# Side-chain replacements in an antibody against a CENP-V/GFA domain protein

The target's very first residue, a methionine, sat in the modelled binding site, offering a flexible, nonpolar side chain on a surface dotted with prolines, glutamates and arginines. That target was a CENP-V/GFA domain-containing protein from Alphaproteobacteria, and the binder was an antibody Fv. All structures and binding outcomes here were computed, and none was measured in an experiment.

Target: MIEGHCHCRAVRVAVPVRPETLGDCNCSLCSRLGTLWGYYPSSEVSITDPEKKLVGYVQGDRTLTMHHCGVCGCITHWSPVGRSSPRMGVNMRVFERSVWEDIPHRLIDGASW

Starting antibody: VH: QVQLQESGPGLVKPSETLSLTCTVSGFSRSDSSVHWVRQAPGKGLEWLGVIYDGEMTYYNTPFTSRLTISVDTSKNQFSLKLSSVTAADTAVYYCARFNKVAIDHWGQGTLVTVSS VL: EIVLTQSPDFQSVTPKEKVTITCRASQSVSSHLHWYQQKPDQSPKLLIKHATTLQSGIPSRFSGSGSGTDFTLTINSLEAEDAATYYCQQTWSSPLTFGQGTKLEIK

Here is the predicted structure of the unmutated complex.
Amino acid sequence: MIEGHCHCRAVRVAVPVRPETLGDCNCSLCSRLGTLWGYYPSSEVSITDPEKKLVGYVQGDRTLTMHHCGVCGCITHWSPVGRSSPRMGVNMRVFERSVWEDIPHRLIDGASW
Amino acid sequence: QVQLQESGPGLVKPSETLSLTCTVSGFSRSDSSVHWVRQAPGKGLEWLGVIYDGEMTYYNTPFTSRLTISVDTSKNQFSLKLSSVTAADTAVYYCARFNKVAIDHWGQGTLVTVSS
Amino acid sequence: EIVLTQSPDFQSVTPKEKVTITCRASQSVSSHLHWYQQKPDQSPKLLIKHATTLQSGIPSRFSGSGSGTDFTLTINSLEAEDAATYYCQQTWSSPLTFGQGTKLEIK
């Protein structure tokens, strides 16, 4: 799998294949976070957090939890609240730049919701 | 024991829809995915696409308008439909298991001939 | 899309000799490159995963090396049963792609 991690390495993220596009969401939260999203089936992503440093934030229509490392602050992923969707988003910025810098962006119009 | 088996008609007329099924057993869809690959006679391997979680599909670029991959979880069956076929779609069609690293198991393959 | 170019397209080889097949990627695939063997009228079989890791049940005369853009499959002391077509595949980026194949025949 392709591996990434938060800056302090406490939280690790792995995906099997790079995404075709990076989601650039313009909603108020994502605009402030500066995230670039790879969307995956939840079953395809591995999240390793052995010291339980992940902190969740639920906002907006409360369908998603935004996760960050509680030590270094890096945004790692979002997940659905409960079982509202089988999809999740991975912040591709937690991978080395060579993993994602050549992938085209796609605008996600989250501001109109 | 990982098993994959393709089935469907061996002959399809031009402009019609090619329809195949892949019956799988011996692995969990939570740790593996089923991919479709084809091989024209005397030619190389060509990746077609995959479906995850019954709804998320990824198709190779030339096939995005003609290819539909679906799954029936109650039957452990994956389906491939390719519309508007031509002689160029004559190939052996495989379903194969991707273990998140590589394709480690392949079905036997089924030849589909597109003939007028 | 990442294009994989194999060399040679075809090679006629003598048993017991060392054989080298190369795969060059149009851009880096890191180590996410795999090798398959396909004998006539058979399905492909995984030989090497992740550039260098031998698949379980594959003879130790097969080995893989390389990273980035340049990869090599090596068969030390070729056996008659190794007559087949060999393919590289990358899983770094979608769409997944295969090399065009290298056919080995025994003299």
């Amino acid at each position: 799998m392709i591996e990434g991690h938060c800056h302090c390495r406490a939280v690790r993220v792995a995906v099997p294949v790079r995404p075709e596009t990076l989601g650039d969401c313009n909603c108020s939260l994502c605009s402030r976070l500066g995230t670039l999203w790879g969307y995956y089936p939840s079953s395809e992503v591995s999240i390793t957090d052995p010291e339980k440093k992940l902190v969740g934030y639920v906002q907006g229509d409360r369908t998603l939890t935004m996760h960050h490392c509680g030590v270094c602050g890096c945004i790692t992923h979002w997940s659905p609240v409960g079982r509202s969707s089988p999809r999740m988003g991975v912040n591709m910025r937690v991978f080395e730049r060579s993993v994602w810098e050549d992938i085209p962006h796609r605008l996600i119009d989250g501001a109109s919701w | 024991q990982v098993q994959l088996q393709e089935s469907g008609p061996g002959l399809v007329k031009p402009s019609e829809t090619l329809s195949l099924t892949c019956t799988v057993s011996g692995f969990s869809r939570s740790d593996s995915s089923v991919h479709w690959v084809r091989q024209a006679p005397g030619k190389g391997l060509e990746w077609l696409g995959v479906i995850y979680d019954g709804e998320m599909t990824y198709y190779n670029t030339p096939f995005t308008s003609r290819l539909t991959i679906s799954v029936d979880t109650s039957k452990n069956q994956f389906s491939l439909k390719l519309s508007s076929v031509t002689a160029a779609d004559t190939a052996v069609y495989y379903c194969a298991r991707f273990n998140k690293v590589a394709i480690d198991h392949w079905g036997q393959g089924t030849l589909v001939t597109v003939s007028s | 899309e990442i294009v994989l170019t194999q060399s040679p397209d075809f090679q006629s080889v003598t048993p017991k000799e060392k054989v080298t097949i190369t795969c060059r990627a149009s851009q880096s695939v890191s180590s996410h490159l795999h090798w398959y063997q396909q004998k006539p009228d058979q399905s492909p079989k995984l030989l090497i995963k992740h550039a260098t890791t031998l698949q379980s049940g594959i003879p130790s005369r097969f080995s893989g090396s390389g990273s980035g853009t340049d990869f090599t499959l090596t068969i030390n002391s070729l056996e008659a049963e190794d007559a087949a077509t060999y393919y590289c595949q990358q899983t770094w980026s979608s769409p997944l792609t295969f090399g065009q194949g290298t056919k080995l025949e025994i003299k």

H: and L: mark the heavy and light chains, each numbered sequentially, and target residues carry no prefix. Each trial was built on the running best and compared with it.

## 1. H:D53L

With H:D53L, predicted affinity decreased sharply. The aspartate, in CDR-H2, had hydrogen-bonded to S43 and rested against P86. Leucine's side chain could offer no such bond, which may explain the loss, although the variant had no reliable modelled placement.

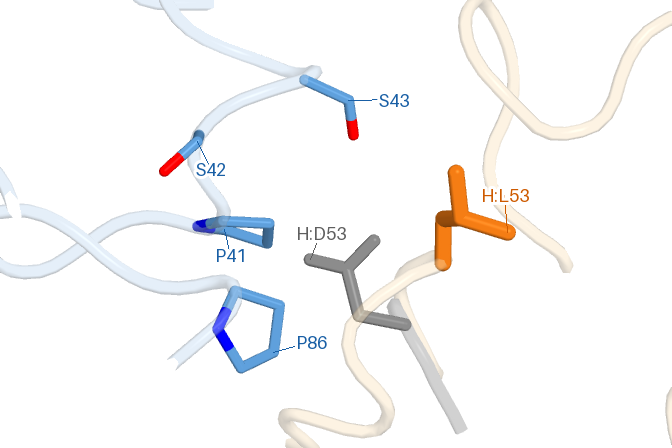
H:D53L near S43 and P86, with the old side chain gray, the new one orange and target residues blue. These views use one predicted model apiece and draw its polar contacts as dashes; the text counts only contacts that most of the models share.

## 2. H:M56R

H:M56R was predicted to bind far more weakly. This CDR-H2 methionine had lain against Y40, P41 and R87. Arginine's contacts were uncertain, but a positive charge probably suited neither the rings nor the neighboring R87.

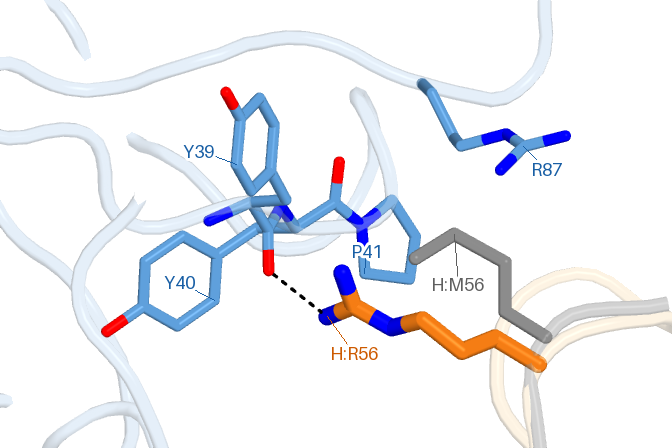
H:M56R beside Y40, P41 and R87.

## 3. H:K100R and L:H32N

Together, H:K100R and L:H32N underperformed in silico. The CDR-H3 lysine had touched M1, P16 and E44 and hydrogen-bonded to the S43 backbone, while the CDR-L1 histidine had leaned on M1 and I2. Arginine kept the charge, and asparagine was a polar choice for nonpolar neighbors. The variant's position was unclear, and neither replacement could be singled out.

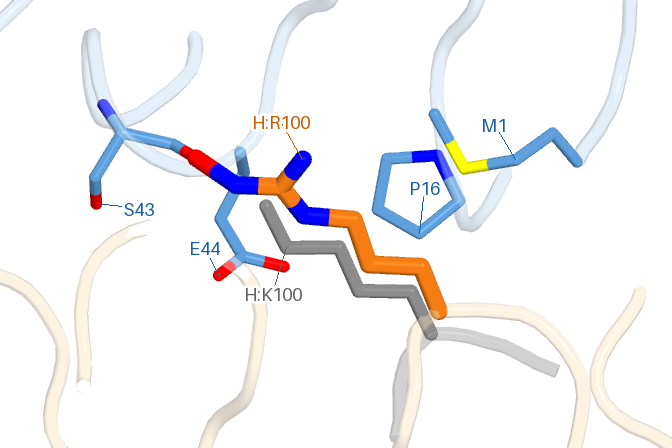
H:K100R with M1, P16, S43 and E44.

## 4. H:Y52N and H:M56E

Predicted binding was greatly reduced by H:Y52N with H:M56E. Both original CDR-H2 residues had covered P41, and the tyrosine also met E44. No dependable arrangement emerged. Losing an aromatic ring against proline, putting charge into a packed spot, or both could have been responsible.

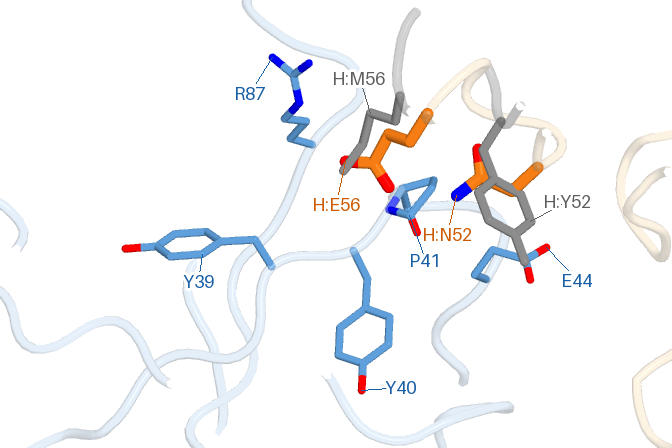
H:Y52N and H:M56E laid onto the earlier pose, near P41, E44 and R87.

## 5. L:W92E

L:W92E was expected to reduce affinity severely. The CDR-L3 tryptophan had spanned I2, R18 and V99, and its backbone had hydrogen-bonded to that of R18. The variant could not be placed with confidence; glutamate was presumably too small and polar to cover that patch.

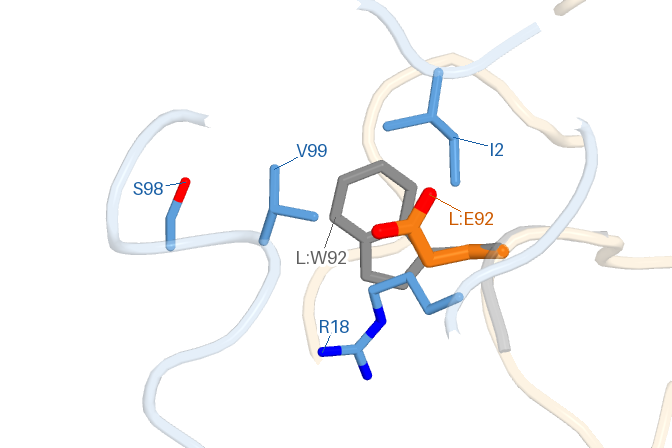
L:W92E laid onto the earlier pose, facing I2, R18 and V99.

## 6. H:E55G

H:E55G underperformed by a wide margin in silico. This CDR-H2 glutamate had only grazed R87, and the new complex was uncertain, so contacts did not explain the result. Glycine may have loosened the loop or removed a longer-range attraction to R87.

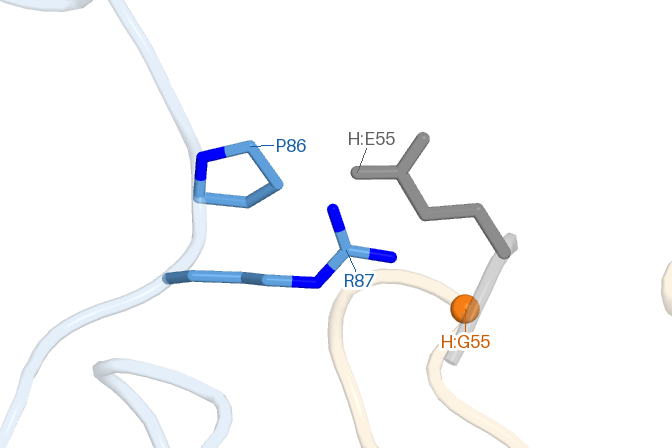
H:E55G overlaid on the earlier pose, near P86 and R87.

## 7. H:M56D

Predicted affinity decreased steeply with H:M56D, so the starting design remained the running best. Aspartate might have paired with R87, but no trustworthy placement appeared. Since both charges had now fared poorly here, methionine's nonpolar reach toward Y40 and P41 seemed to matter more.

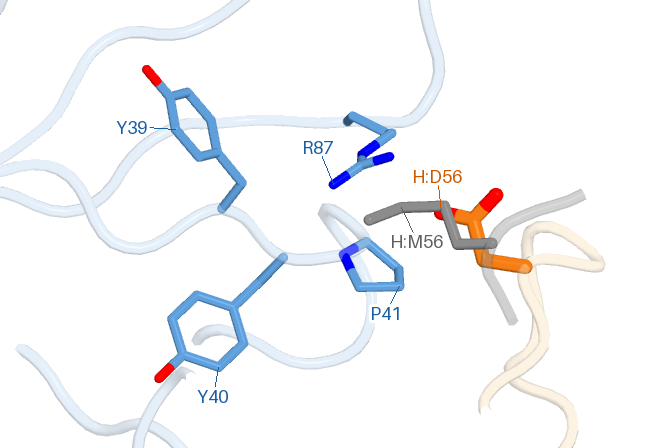
H:M56D next to Y40, P41 and R87.

## 8. L:H32V

L:H32V was predicted to bind more tightly and became the running best. Histidine had pressed against M1 and I2, whereas valine only brushed I2. Elsewhere, however, L:H50 settled against M1 and H:E55 against P86. The smaller, nonpolar side chain perhaps let the rest of the antibody sit more snugly.

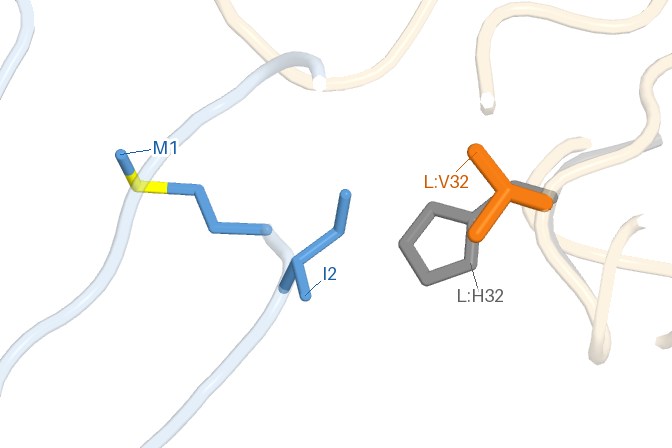
L:H32V beside M1 and I2.

## 9. H:S32D and H:Y52H

Combining H:S32D with H:Y52H greatly reduced predicted binding. The CDR-H1 serine had just reached E44, and the tyrosine had rested on P41 and E44. The new contacts were unresolved. Aspartate may have repelled E44, and histidine may have covered P41 less well, but their effects could not be separated.

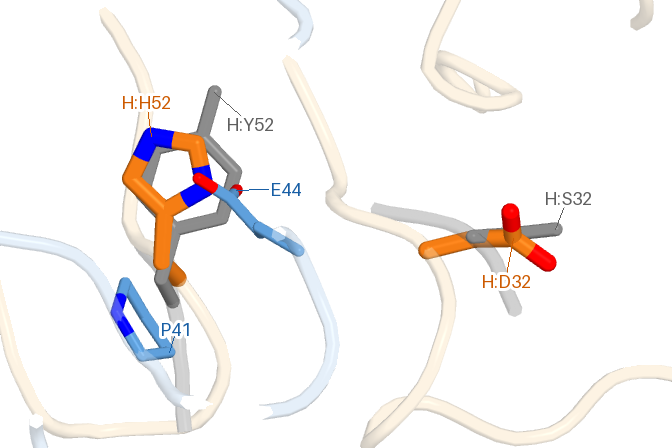
H:S32D and H:Y52H with P41 and E44.

## 10. L:W92R

The L:W92R variant was predicted to bind much more weakly. Tryptophan's contacts with I2, R18 and V99 gave way to an uncertain complex. Repulsion from R18 was possible, but glutamate had done poorly too, pointing to loss of the broad aromatic surface as the shared cause.

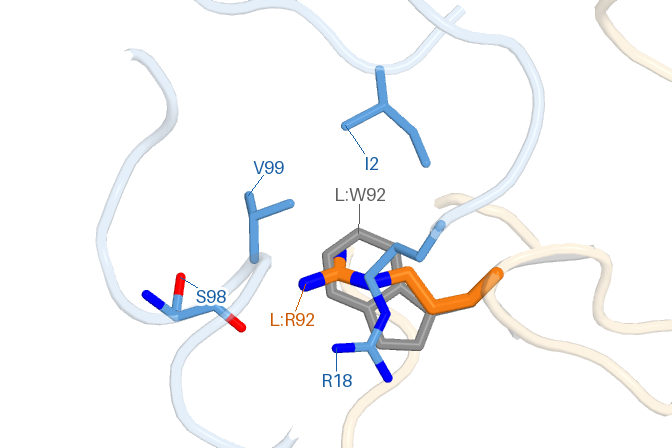
L:W92R overlaid on the earlier pose, near I2, R18 and V99.

## 11. H:F98I and L:S93R

A large decrease in predicted affinity followed H:F98I with L:S93R. The CDR-H3 phenylalanine had lain on P16 and V17, and the CDR-L3 serine had hydrogen-bonded to R18. Isoleucine removed a ring, while arginine brought bulk and like charge toward R18. Either could have hurt, and the modelled complex was too doubtful to say more.

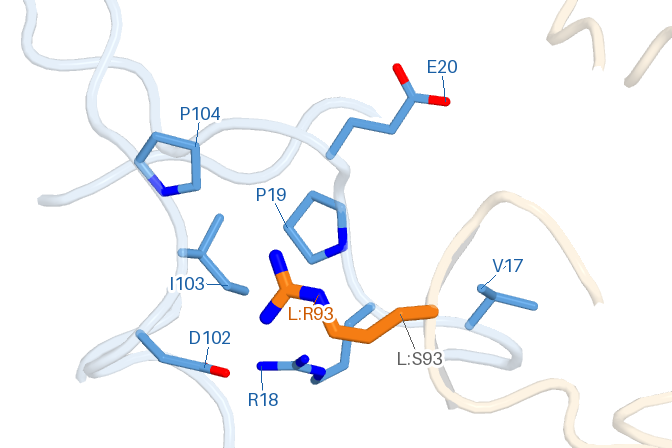
L:S93R laid onto the earlier pose, near R18, P19 and E20.

## 12. L:T91Y

L:T91Y strongly underperformed the running best in silico. This CDR-L3 threonine had made only glancing contact with P16 and V17. Tyrosine found no convincing placement, possibly because there was no room for its ring.

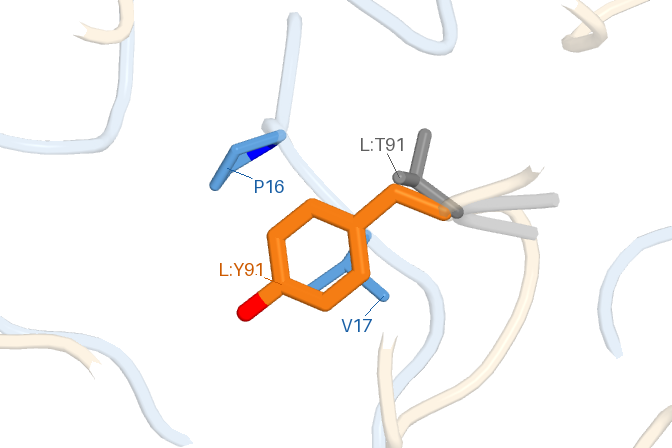
L:T91Y beside P16 and V17.

## 13. H:Y58R

Predicted binding was improved by H:Y58R, which joined L:H32V in the running best. This CDR-H2 tyrosine had hydrogen-bonded to the Y39 backbone in the starting design, but by now only skimmed E20 and Y39. Arginine skimmed them too, and the contact between H:E55 and P86 was lost. Contacts thus did not explain the gain, although attraction to the negative E20 was plausible.

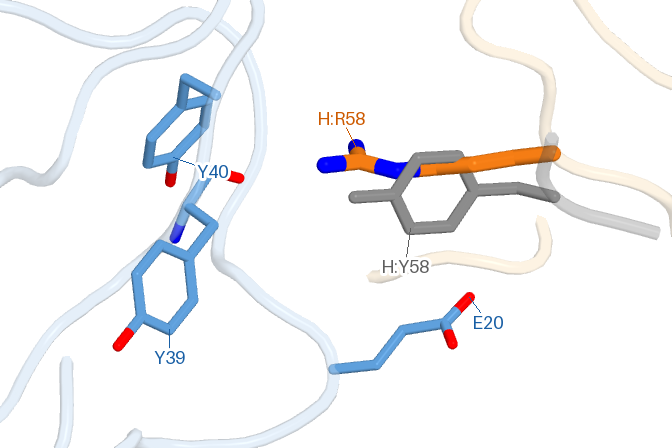
H:Y58R near E20 and Y39.

## 14. L:W92Y

L:W92Y was expected to reduce affinity, though less drastically than the charged replacements there. Tyrosine kept the contacts with I2 and R18 and the backbone hydrogen bond, but no longer rested on V99. A single ring apparently did only part of tryptophan's job.

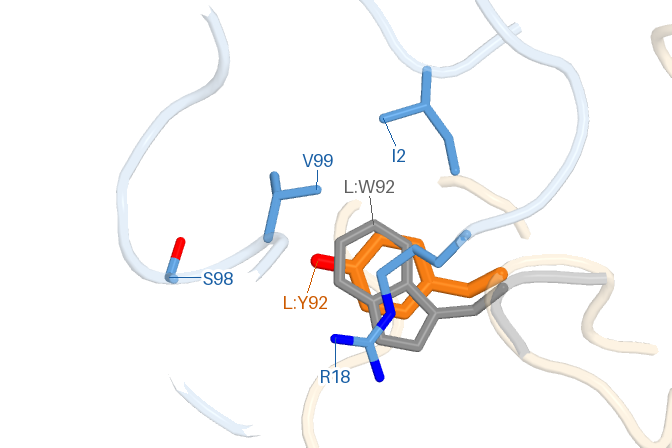
L:W92Y with I2, R18 and V99.

## 15. H:M56V and L:H50M

With H:M56V and L:H50M, predicted binding was heavily reduced. In the running best, H:M56 had sat against P41 and L:H50, in CDR-L2, against M1. The variant's contacts could not be established. Valine may have been too short, or methionine a poor substitute for the histidine ring; neither was tested alone.

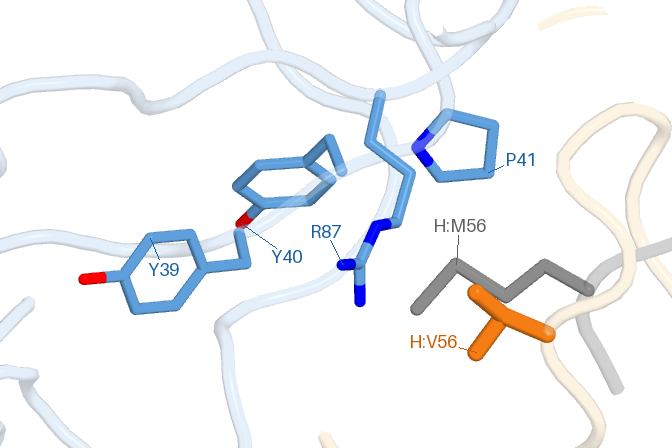
H:M56V overlaid on the earlier pose, near Y40, P41 and R87.

## 16. H:K100R and L:S94Y

H:K100R with L:S94Y outperformed the running best in silico, and both replacements were kept. Arginine preserved lysine's contact with M1 and its hydrogen bond to the S43 backbone, and also lay against the oppositely charged E44. In CDR-L3, tyrosine gave up serine's hydrogen bond to E20 but covered both E20 and the nonpolar V17. H:K100R had now appeared in both a losing and a winning pair, and its own contribution remained unknown.

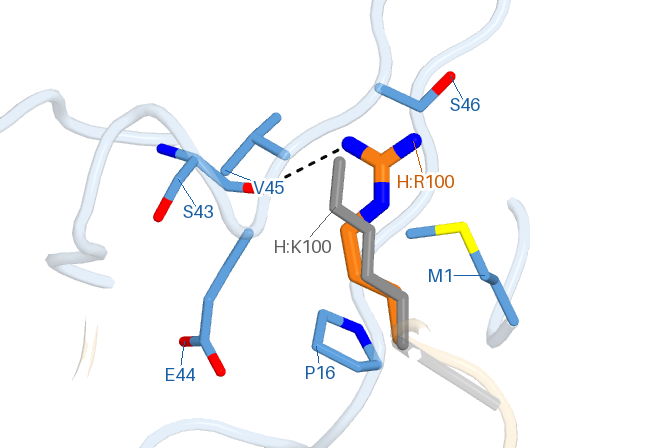
H:K100R among M1, S43 and E44.

## The overall best

The best design carried L:H32V, H:Y58R, H:K100R and L:S94Y, and was predicted to bind far more tightly than the start. Its interface, modelled with moderate confidence, included a salt bridge between H:R58 and E20.

Final antibody: VH: QVQLQESGPGLVKPSETLSLTCTVSGFSRSDSSVHWVRQAPGKGLEWLGVIYDGEMTRYNTPFTSRLTISVDTSKNQFSLKLSSVTAADTAVYYCARFNRVAIDHWGQGTLVTVSS VL: EIVLTQSPDFQSVTPKEKVTITCRASQSVSSVLHWYQQKPDQSPKLLIKHATTLQSGIPSRFSGSGSGTDFTLTINSLEAEDAATYYCQQTWSYPLTFGQGTKLEIK

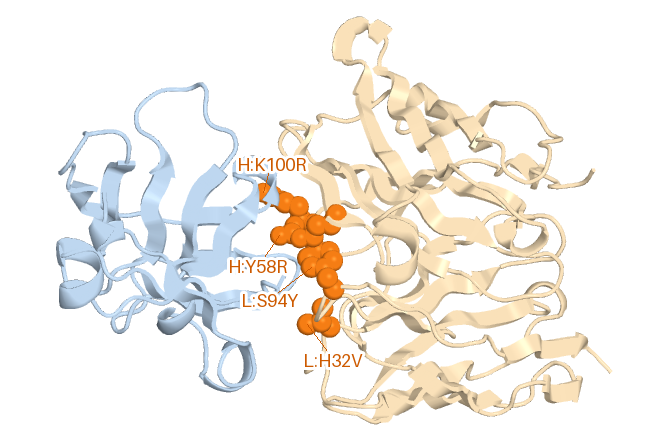
The final complex, with the target pale blue, the binder pale orange and side chains that differ from the start as orange spheres.

## What the predictions favored

The predictions favored broad or long hydrophobic side chains on the target's nonpolar patches: L:W92 across I2, R18 and V99, and H:M56 with H:Y52 over P41. H:F98 covered P16, while L:Y94 and L:L96 covered V17. Near the target's N-terminus, a small nonpolar L:V32 was preferred, with L:H50 resting on M1.

Around these patches, the favored design set positive side chains against glutamates, H:R58 at E20 and H:R100 at E44, and kept the small, polar L:S93 hydrogen-bonded to R18. Support for H:Y52, H:F98, H:R100, L:H50, L:S93 and L:Y94 was less direct, since these positions changed only in pairs, and L:L96 was never varied.

The predictions argued against charge at H:56 or L:92, a smaller ring at L:92, and a bulky ring at L:91. They also favored keeping the acidic H:D53 and H:E55 over leucine and glycine, even though neither was a main contact in the final model.